Fitting a nanobody to ribosomal RNA small subunit methyltransferase E

How does a protein grip a surface where prolines and aromatic rings lie among polar and charged groups? Covering the greasy parts releases water, but burying a polar group without a partner has a cost. This is the problem a nanobody faces on ribosomal RNA small subunit methyltransferase E from Liberibacter.

The target sequence: MKIHSHLKRLFVDFPLCIKTQGKASGDQYHYLAHVLRMKEGDNILLFNGKDGEWLSKISYVGKSIRFKVEYQSRSQTKQSDVQYIFSPIKTNRLDYMIQKSVEMGMGAIRPVITRYTQNTHYNMDRVRTYTISAAEQCDILTLPFIYPPTTLEFLLKNWDHNCQIVFADETCGSENSLEKLHAIAHIPNVAILIGPEGGYHSEEKETLHSLPFVTPLSLGPRILRSDTAAVAAMALVQAICGDWY

The starting nanobody: QVQLVESGGGLVQAGDSLRLSCAASGRTFEDEFMGWFRQALGKEREFVAVILLDGFFTYYTDSVKGRFTISRDNAKNTVYLQMNSLKPEDTAVYYCARAVNPARVKLDGDAGFDYWGQGTQVTVSS

The two are predicted to dock like this:
Amino acid sequence: MKIHSHLKRLFVDFPLCIKTQGKASGDQYHYLAHVLRMKEGDNILLFNGKDGEWLSKISYVGKSIRFKVEYQSRSQTKQSDVQYIFSPIKTNRLDYMIQKSVEMGMGAIRPVITRYTQNTHYNMDRVRTYTISAAEQCDILTLPFIYPPTTLEFLLKNWDHNCQIVFADETCGSENSLEKLHAIAHIPNVAILIGPEGGYHSEEKETLHSLPFVTPLSLGPRILRSDTAAVAAMALVQAICGDWY
Amino acid sequence: QVQLVESGGGLVQAGDSLRLSCAASGRTFEDEFMGWFRQALGKEREFVAVILLDGFFTYYTDSVKGRFTISRDNAKNTVYLQMNSLKPEDTAVYYCARAVNPARVKLDGDAGFDYWGQGTQVTVSS
Repeated sequence: MKIHSHLKRLFVDFPLCIKTQGKASGDQYHYLAHVLRMKEGDNILLFNGKDGEWLSKISYVGKSIRFKVEYQSRSQTKQSDVQYIFSPIKTNRLDYMIQKSVEMGMGAIRPVITRYTQNTHYNMDRVRTYTISAAEQCDILTLPFIYPPTTLEFLLKNWDHNCQIVFADETCGSENSLEKLHAIAHIPNVAILIGPEGGYHSEEKETLHSLPFVTPLSLGPRILRSDTAAVAAMALVQAICGDWY
Repeated sequence: QVQLVESGGGLVQAGDSLRLSCAASGRTFEDEFMGWFRQALGKEREFVAVILLDGFFTYYTDSVKGRFTISRDNAKNTVYLQMNSLKPEDTAVYYCARAVNPARVKLDGDAGFDYWGQGTQVTVSS
């Protein structure tokens, strides 16, 4: 439990060190002044993904808010090597999935276009906003990197074979899933592939099963919705291959 | 072997428009990223715009959003950057770039872009 667990946390784009004075953006001013209703001299925790977490004080200066950065409350954490690969989905479930990927410590977020998702719009700025919001709420110091989209086929064709892809596949037998993960735990980079709600085209599944860097996993004996499957896969990968040790 | 040749640069006044072209020799694929970067005197090269899949995905650095438009003509194997409402701070050498491995493209710099043109100078006077 950190000493300032009751304080609000805010992501900022400026460097953080002792006695830095930074300025809130217009959107941040609205949030701090009108949504959170913070007052002159109130404490807040600032982080920027690079310099750790810093206790700071709010000052109202004219029609703006400035921050007086005082001391580092936590050192910067390293970015995780676990990546989340997903097909874009409808907005409200996308918000949830991005939030959970941040909470579960994903180091990267990779949207892919599949045959069944070619017409699904992807808004990279919106995904970035969701990762920032989740990091502010969930005690996260290191934001996942957000990649632009590419097709699943092209991603796989050009994938770094030193990175294993854990592919959640309901047609796998559920036995040996932990054994499969233990077998790849020595590999430094792992990605988790969660399919769209409608699944993959059969040719896409055949390709995934044929690739030596893809490890299909079953997530138990029941069919999991894609959002549940993602969290379950993230937990297993973090427990066996990641930072839950 | 792919070579990228930019054209269309020049000296213009603030508020003017200019269209840059990038002709690629050799074969390119729609699902590779093609993009524009720029480097002002004394500064690091910065991302400007990128295009994928005939414009299914385009992305722009904040300072050019609403003013610049990237487009692609696959029949001519050419990528364009339409620059409207030019400002003196747009003065730079503009580079066309190609990323053959989308897994490495990050858009926070030039990571993942493997092939580069020689650049074309754009100068915007006040």

Numbering runs sequentially along each chain, without antibody conventions. All structures and binding changes here come from computation, not from the bench. Each variant is made from the incumbent, the best design so far, and compared with it. Replacements are always in the binder, whose binding loops are CDR1, CDR2 and CDR3.

Would L52G, A103G and D108P be a step backward? No, the prediction is more like standing still, and the starting design remains the incumbent. In CDR2, glycine gives up L52's faint touch on target P149 and T150, while binder L53 reaches P149. In CDR3, proline loses D108's contact with target F145. G103 keeps the hydrogen bond to target R110, which needs only backbone.

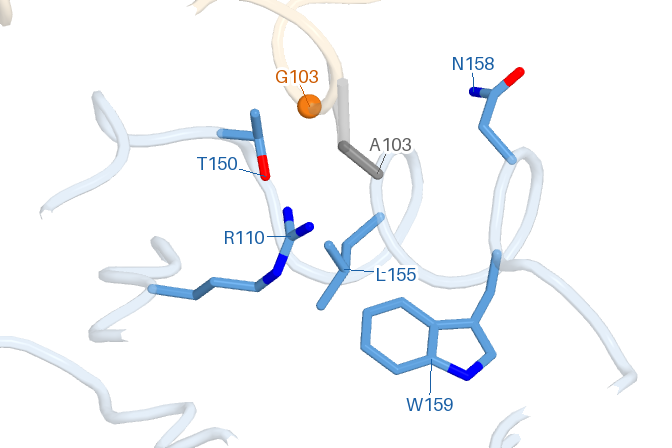
A103G near target R110, L155 and N158; in close-ups the old side chain is gray, the new one orange and target residues blue. The close-ups each come from a single predicted structure, whose polar contacts are dashed; the discussion ignores those that don't recur across predictions.

Does the binder attach better after L52T? Yes, it is predicted to attach better, and this variant becomes the incumbent. Threonine only grazes target P149, but binder L53 now meets target F154 and binder F56 meets target T150, while binder D108 leaves target F145. The smaller, branched side chain may help by letting its CDR2 neighbours settle.

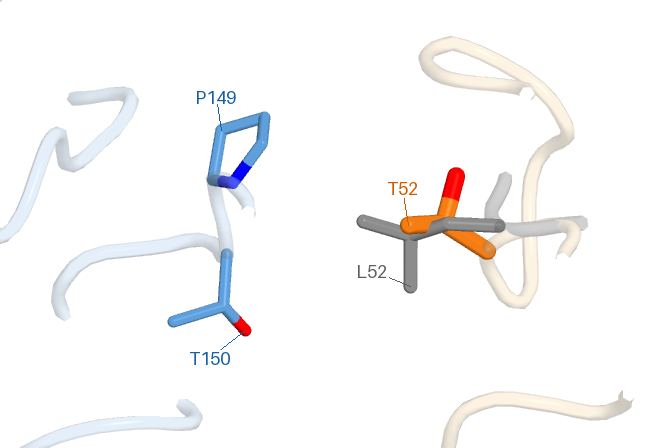
L52T beside target P149 and T150.

Does the D31V, F56V, A103T variant gain or lose affinity? It loses a great deal of predicted affinity. V31 in CDR1 and T103 both gain contact with target F154, and T103 also reaches target L155. However, V56 in CDR2 loses the phenylalanine's hold on target I113, P149 and T150, and the pose shifts. The new contacts apparently fail to compensate.

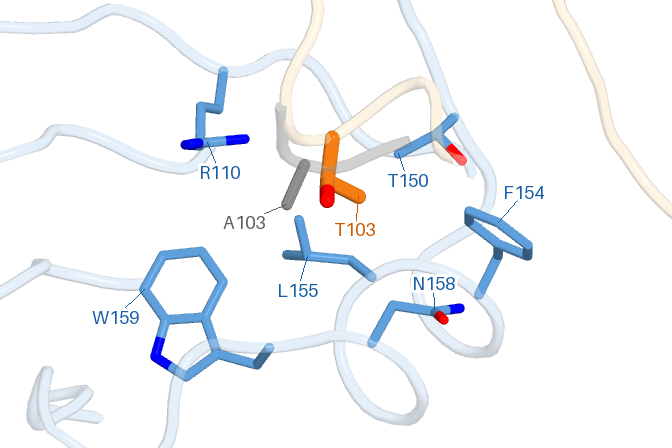
A103T among target R110, F154 and L155.

How does binding fare with F33N, L53I and P102T? It is severely impaired in the prediction, with no reliable placement of the binder. In the incumbent, F33 in CDR1 rests on target P148, L53 on target F154, and P102 in CDR3 on target F154 and N158. Making two of these residues polar may weaken the nonpolar fit.

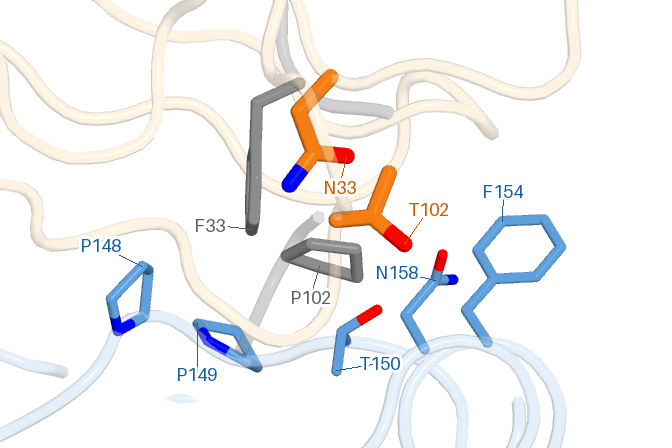
P102T and F33N near target P148, F154 and N158, with the designs overlaid.

Would D31N, T52L and Y59L set the binder back? Yes, predicted binding worsens sharply, and the pose becomes uncertain. D31 has no lasting contact to lose, but T52L undoes the earlier gain. Y59 in CDR2 lies against target M124 and hydrogen-bonds to target D125, a bond that leucine's side chain cannot make. Either loss could contribute.

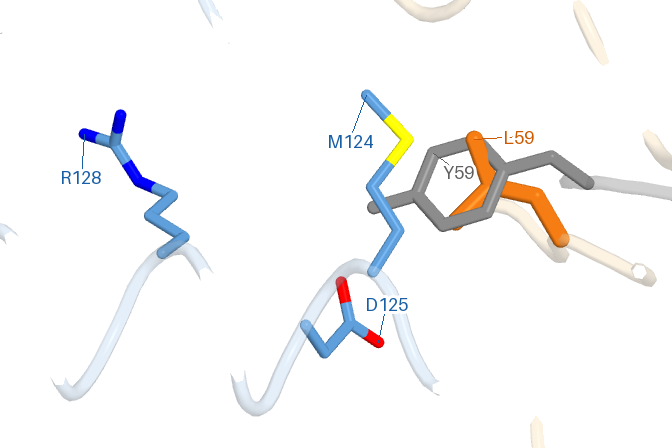
Y59L near target M124, D125 and R128.

Is attachment better after K106A? No, it is predicted to be much poorer. Alanine retains this CDR3 position's contacts with target F145 and Y147, and binder L107 gains a backbone hydrogen bond to target I146. Meanwhile binder L53 leaves target F154, and binder F56 leaves target P149 and T150. The replacement is felt in another loop, though the contacts do not establish why it costs so much.

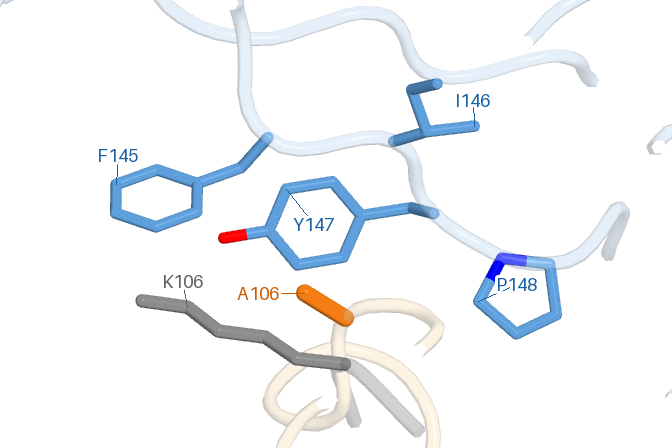
K106A beside target F145, I146 and Y147.

Is affinity gained or lost with D31N, F33G and L53F? Predicted affinity falls steeply, and no dependable pose emerges. Glycine removes the ring that covers target P148, while phenylalanine adds bulk where L53 meets target F154. A gap in one place and crowding in another is a possible explanation.

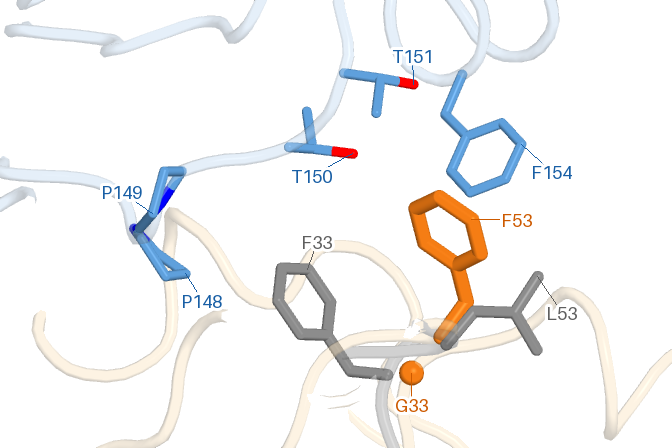
L53F and F33G near target P148 and F154, with the designs overlaid.

What does K106P do to binding? It greatly impairs predicted binding. Like alanine, proline stays against target F145 and Y147, binder L107 bonds to target I146, and the same CDR2 contacts disappear. A new salt bridge from binder D108 to target R128 brings no rescue. Both single replacements suggest that lysine is useful in this incumbent.

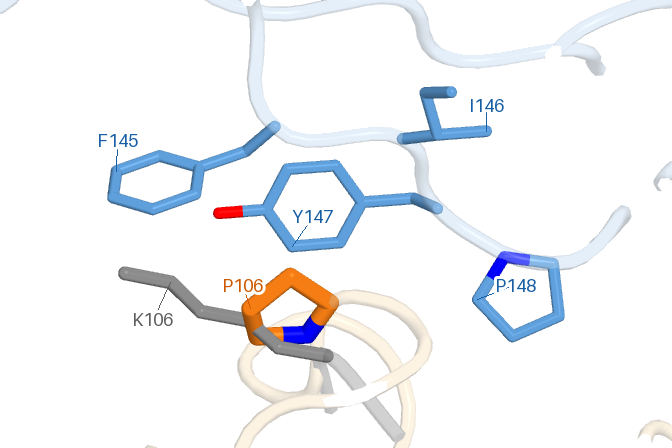
K106P beside target F145, I146 and Y147.

Would E30L, F33K and T52V be a step backward? Yes, a long one in the prediction, leaving no trustworthy pose. E30 in CDR1 only brushes target F154, and T52 only brushes target P149. Lysine brings a charge where F33 covers target P148, plausibly a poor match, although the three replacements cannot be separated.

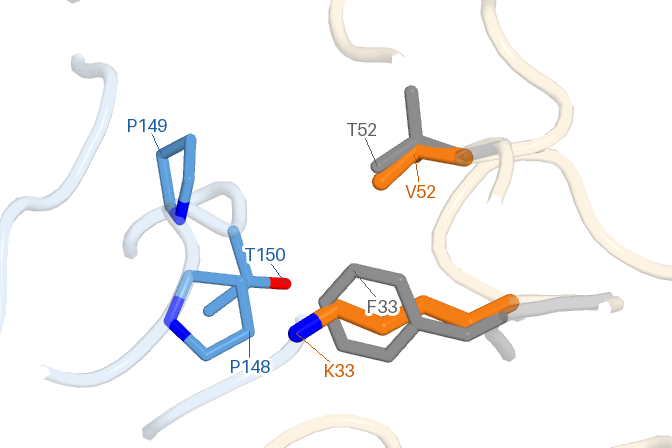
F33K and T52V near target P148, P149 and T150, with the designs overlaid.

Does the binder hold on better after A103L, K106P and D108G? Yes, modelled attachment improves, and all three pass into the new incumbent. L103 keeps the backbone bond to target R110 and extends to target F154, L155 and N158. P106 stays on target F145 and Y147, G108 makes no steady contact, and binder L107 bonds to target I146. Binder L53 and F56 lose contacts.

Since K106P alone is harmful, its companions must change the balance. Leucine filling nonpolar space is a likely reason, but glycine's flexibility could also matter.

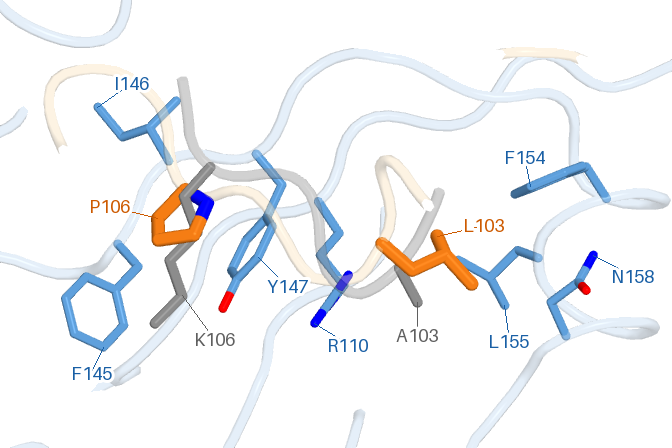
A103L and K106P with target R110, F145, Y147, F154 and L155.

Does the F33L, L103D, P106L variant gain or lose affinity? It loses heavily in predicted affinity and cannot be placed with confidence. Aspartate puts a charge where leucine lies against target F154 and L155, which is probably costly. The other replacements alter the residues touching target P148, F145 and Y147, and may share the blame.

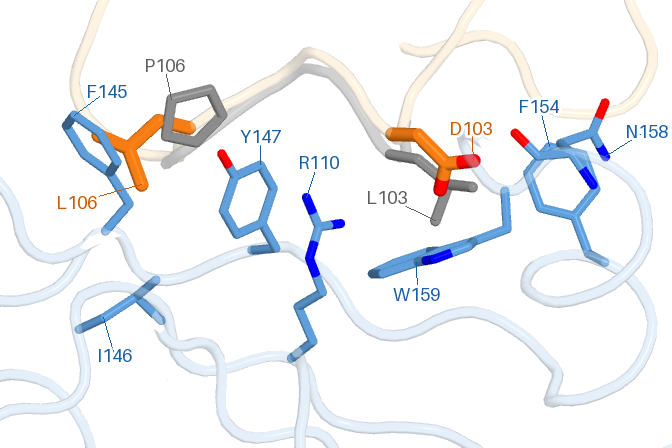
L103D and P106L near target F145, Y147 and F154, with the designs overlaid.

What is the outcome of F33A, G55V and A111Y? Predicted binding improves, and this variant becomes the incumbent. In CDR2, valine reaches target I113, T150 and T151, where glycine has no steady contact. Binder D54 gains hydrogen bonds to target T151, including its backbone. A33 lets go of target P148, but binder T52 now touches it, and Y111 in CDR3 makes no lasting contact.

The closer CDR2 fit probably explains the gain. The ring at binder position 33 is dispensable here, which cautions against blaming earlier losses on its removal alone.

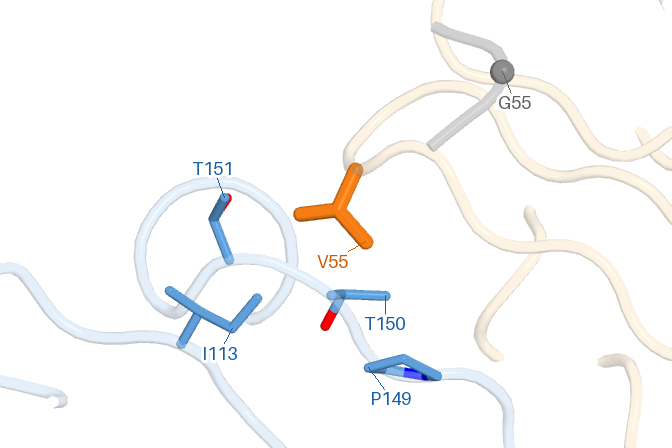
G55V among target I113, T150 and T151, with the designs overlaid.

Would D54R, Y59L and P102D be a setback? Yes, predicted binding drops drastically, with no credible pose. Arginine swaps the small hydrogen-bond acceptor at target T151 for a long, positive donor. Aspartate brings charge to P102's place against target F154, and Y59L removes the ring beside target M124. Any of these could hurt.

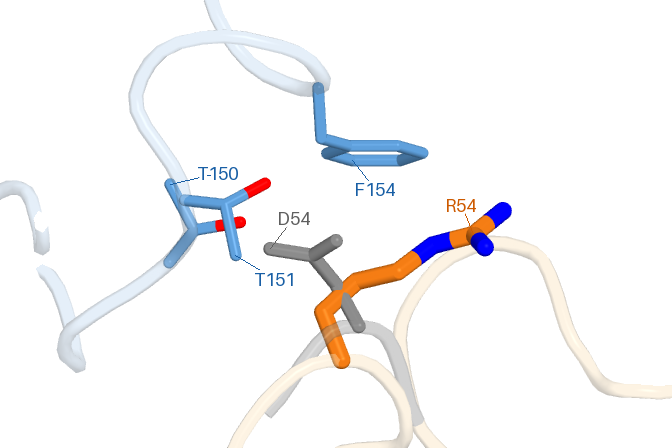
D54R near target T150, T151 and F154.

Does the binder attach better after T28S, E32D and V55I? No, predicted attachment is about as before, so the incumbent stays. Neither CDR1 position holds the target steadily, before or after. I55 keeps target I113 and T150 and trades T151 for P149, while binder Y59 hydrogen-bonds to target D125. Either branched, nonpolar side chain seems to suit position 55.

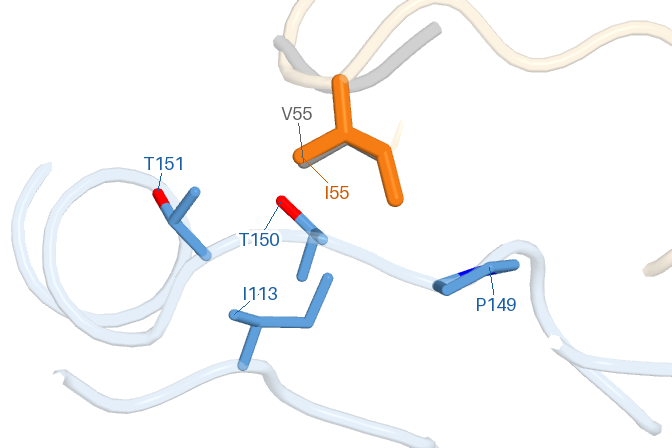
V55I with target I113, P149, T150 and T151.

Does affinity rise or fall with L53G, V55D and F56L? Predicted affinity falls. D55 abandons valine's contacts, and binder D54 loses its bonds to target T151, bonding to T150 instead. L56 reaches target I113 and T150, G53 skims target F154, and binder D31 forms a salt bridge with target K157. These gains apparently do not replace the fit of V55 and D54.

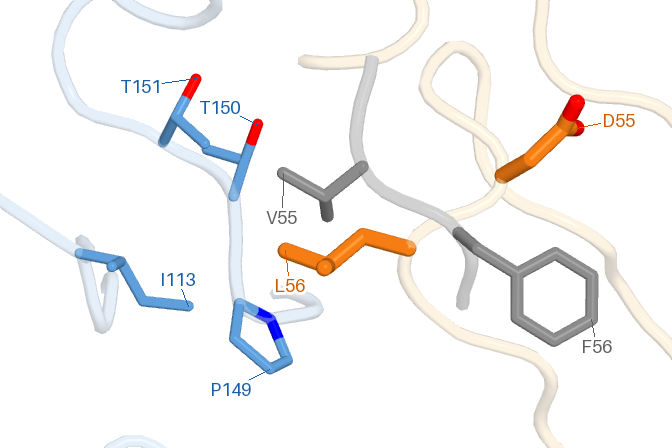
V55D and F56L near target I113, T150 and T151, with the designs overlaid.

How does binding respond to F57R, P106L and L107E? It is badly impaired in the prediction, and the pose is left in doubt. F57 in CDR2 covers target M124, P148 and P149, while L107 in CDR3 touches target M124 and I146 through P148. Putting two charges onto this largely nonpolar patch probably costs more than P106L could offset.

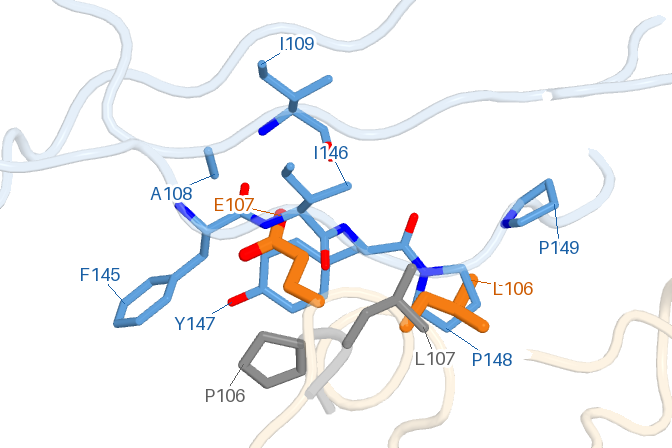
L107E and P106L near target F145 through P149, with the designs overlaid.

Would N101P, P102L and L107Q be a step backward? Yes, predicted binding is far worse, and the binder adopts a different pose. In CDR3, P101 loses asparagine's hydrogen bond to the backbone of target N158 and lands on target Y147. L102 leaves target F154, and Q107 loses all of leucine's steady contacts. Moving a proline and making position 107 polar may together disrupt the loop's fit.

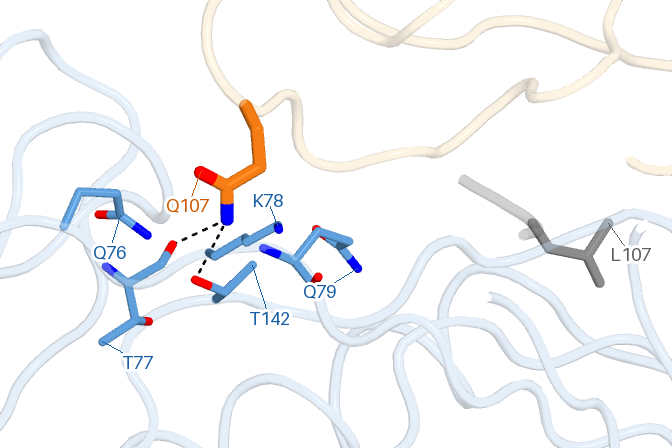
L107Q with target Q76, T77, K78, Q79 and T142, with the designs overlaid.

The best design carries F33A, L52T, G55V, A103L, K106P, D108G and A111Y. Its predicted binding is far better than the starting design's, and its modelled interface is confident.

The final nanobody: QVQLVESGGGLVQAGDSLRLSCAASGRTFEDEAMGWFRQALGKEREFVAVITLDVFFTYYTDSVKGRFTISRDNAKNTVYLQMNSLKPEDTAVYYCARAVNPLRVPLGGDYGFDYWGQGTQVTVSS

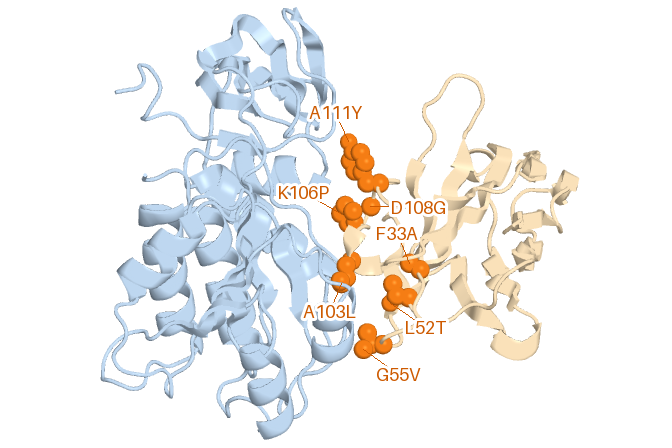
The whole final complex, with the target pale blue, the binder pale orange and side chains that differ from the start as orange spheres.

The predictions favor nonpolar cover over the target's F145 to T150 stretch and its flanks. That means binder F57 and L107 over target M124 and P148, leucine at 103 against target F154 and L155, proline at 102 beside F154, and valine or isoleucine at 55 against target I113. Threonine is preferred to leucine at 52, and proline at 106 is favored only in combination.

Polar groups fit where they have partners: binder D54 with target T151, binder N101 with the backbone of target N158, and framework K65 with target D125. The backbones of binder 103 and 107 bond to target R110 and I146.

The predictions discourage charge at binder positions 55, 57, 102, 103 and 107, and the loss of D54 or Y59, although each of these changes is tested only alongside others. They also discourage judging a replacement by its added contacts alone, since a gain in one loop can come with a loss in another.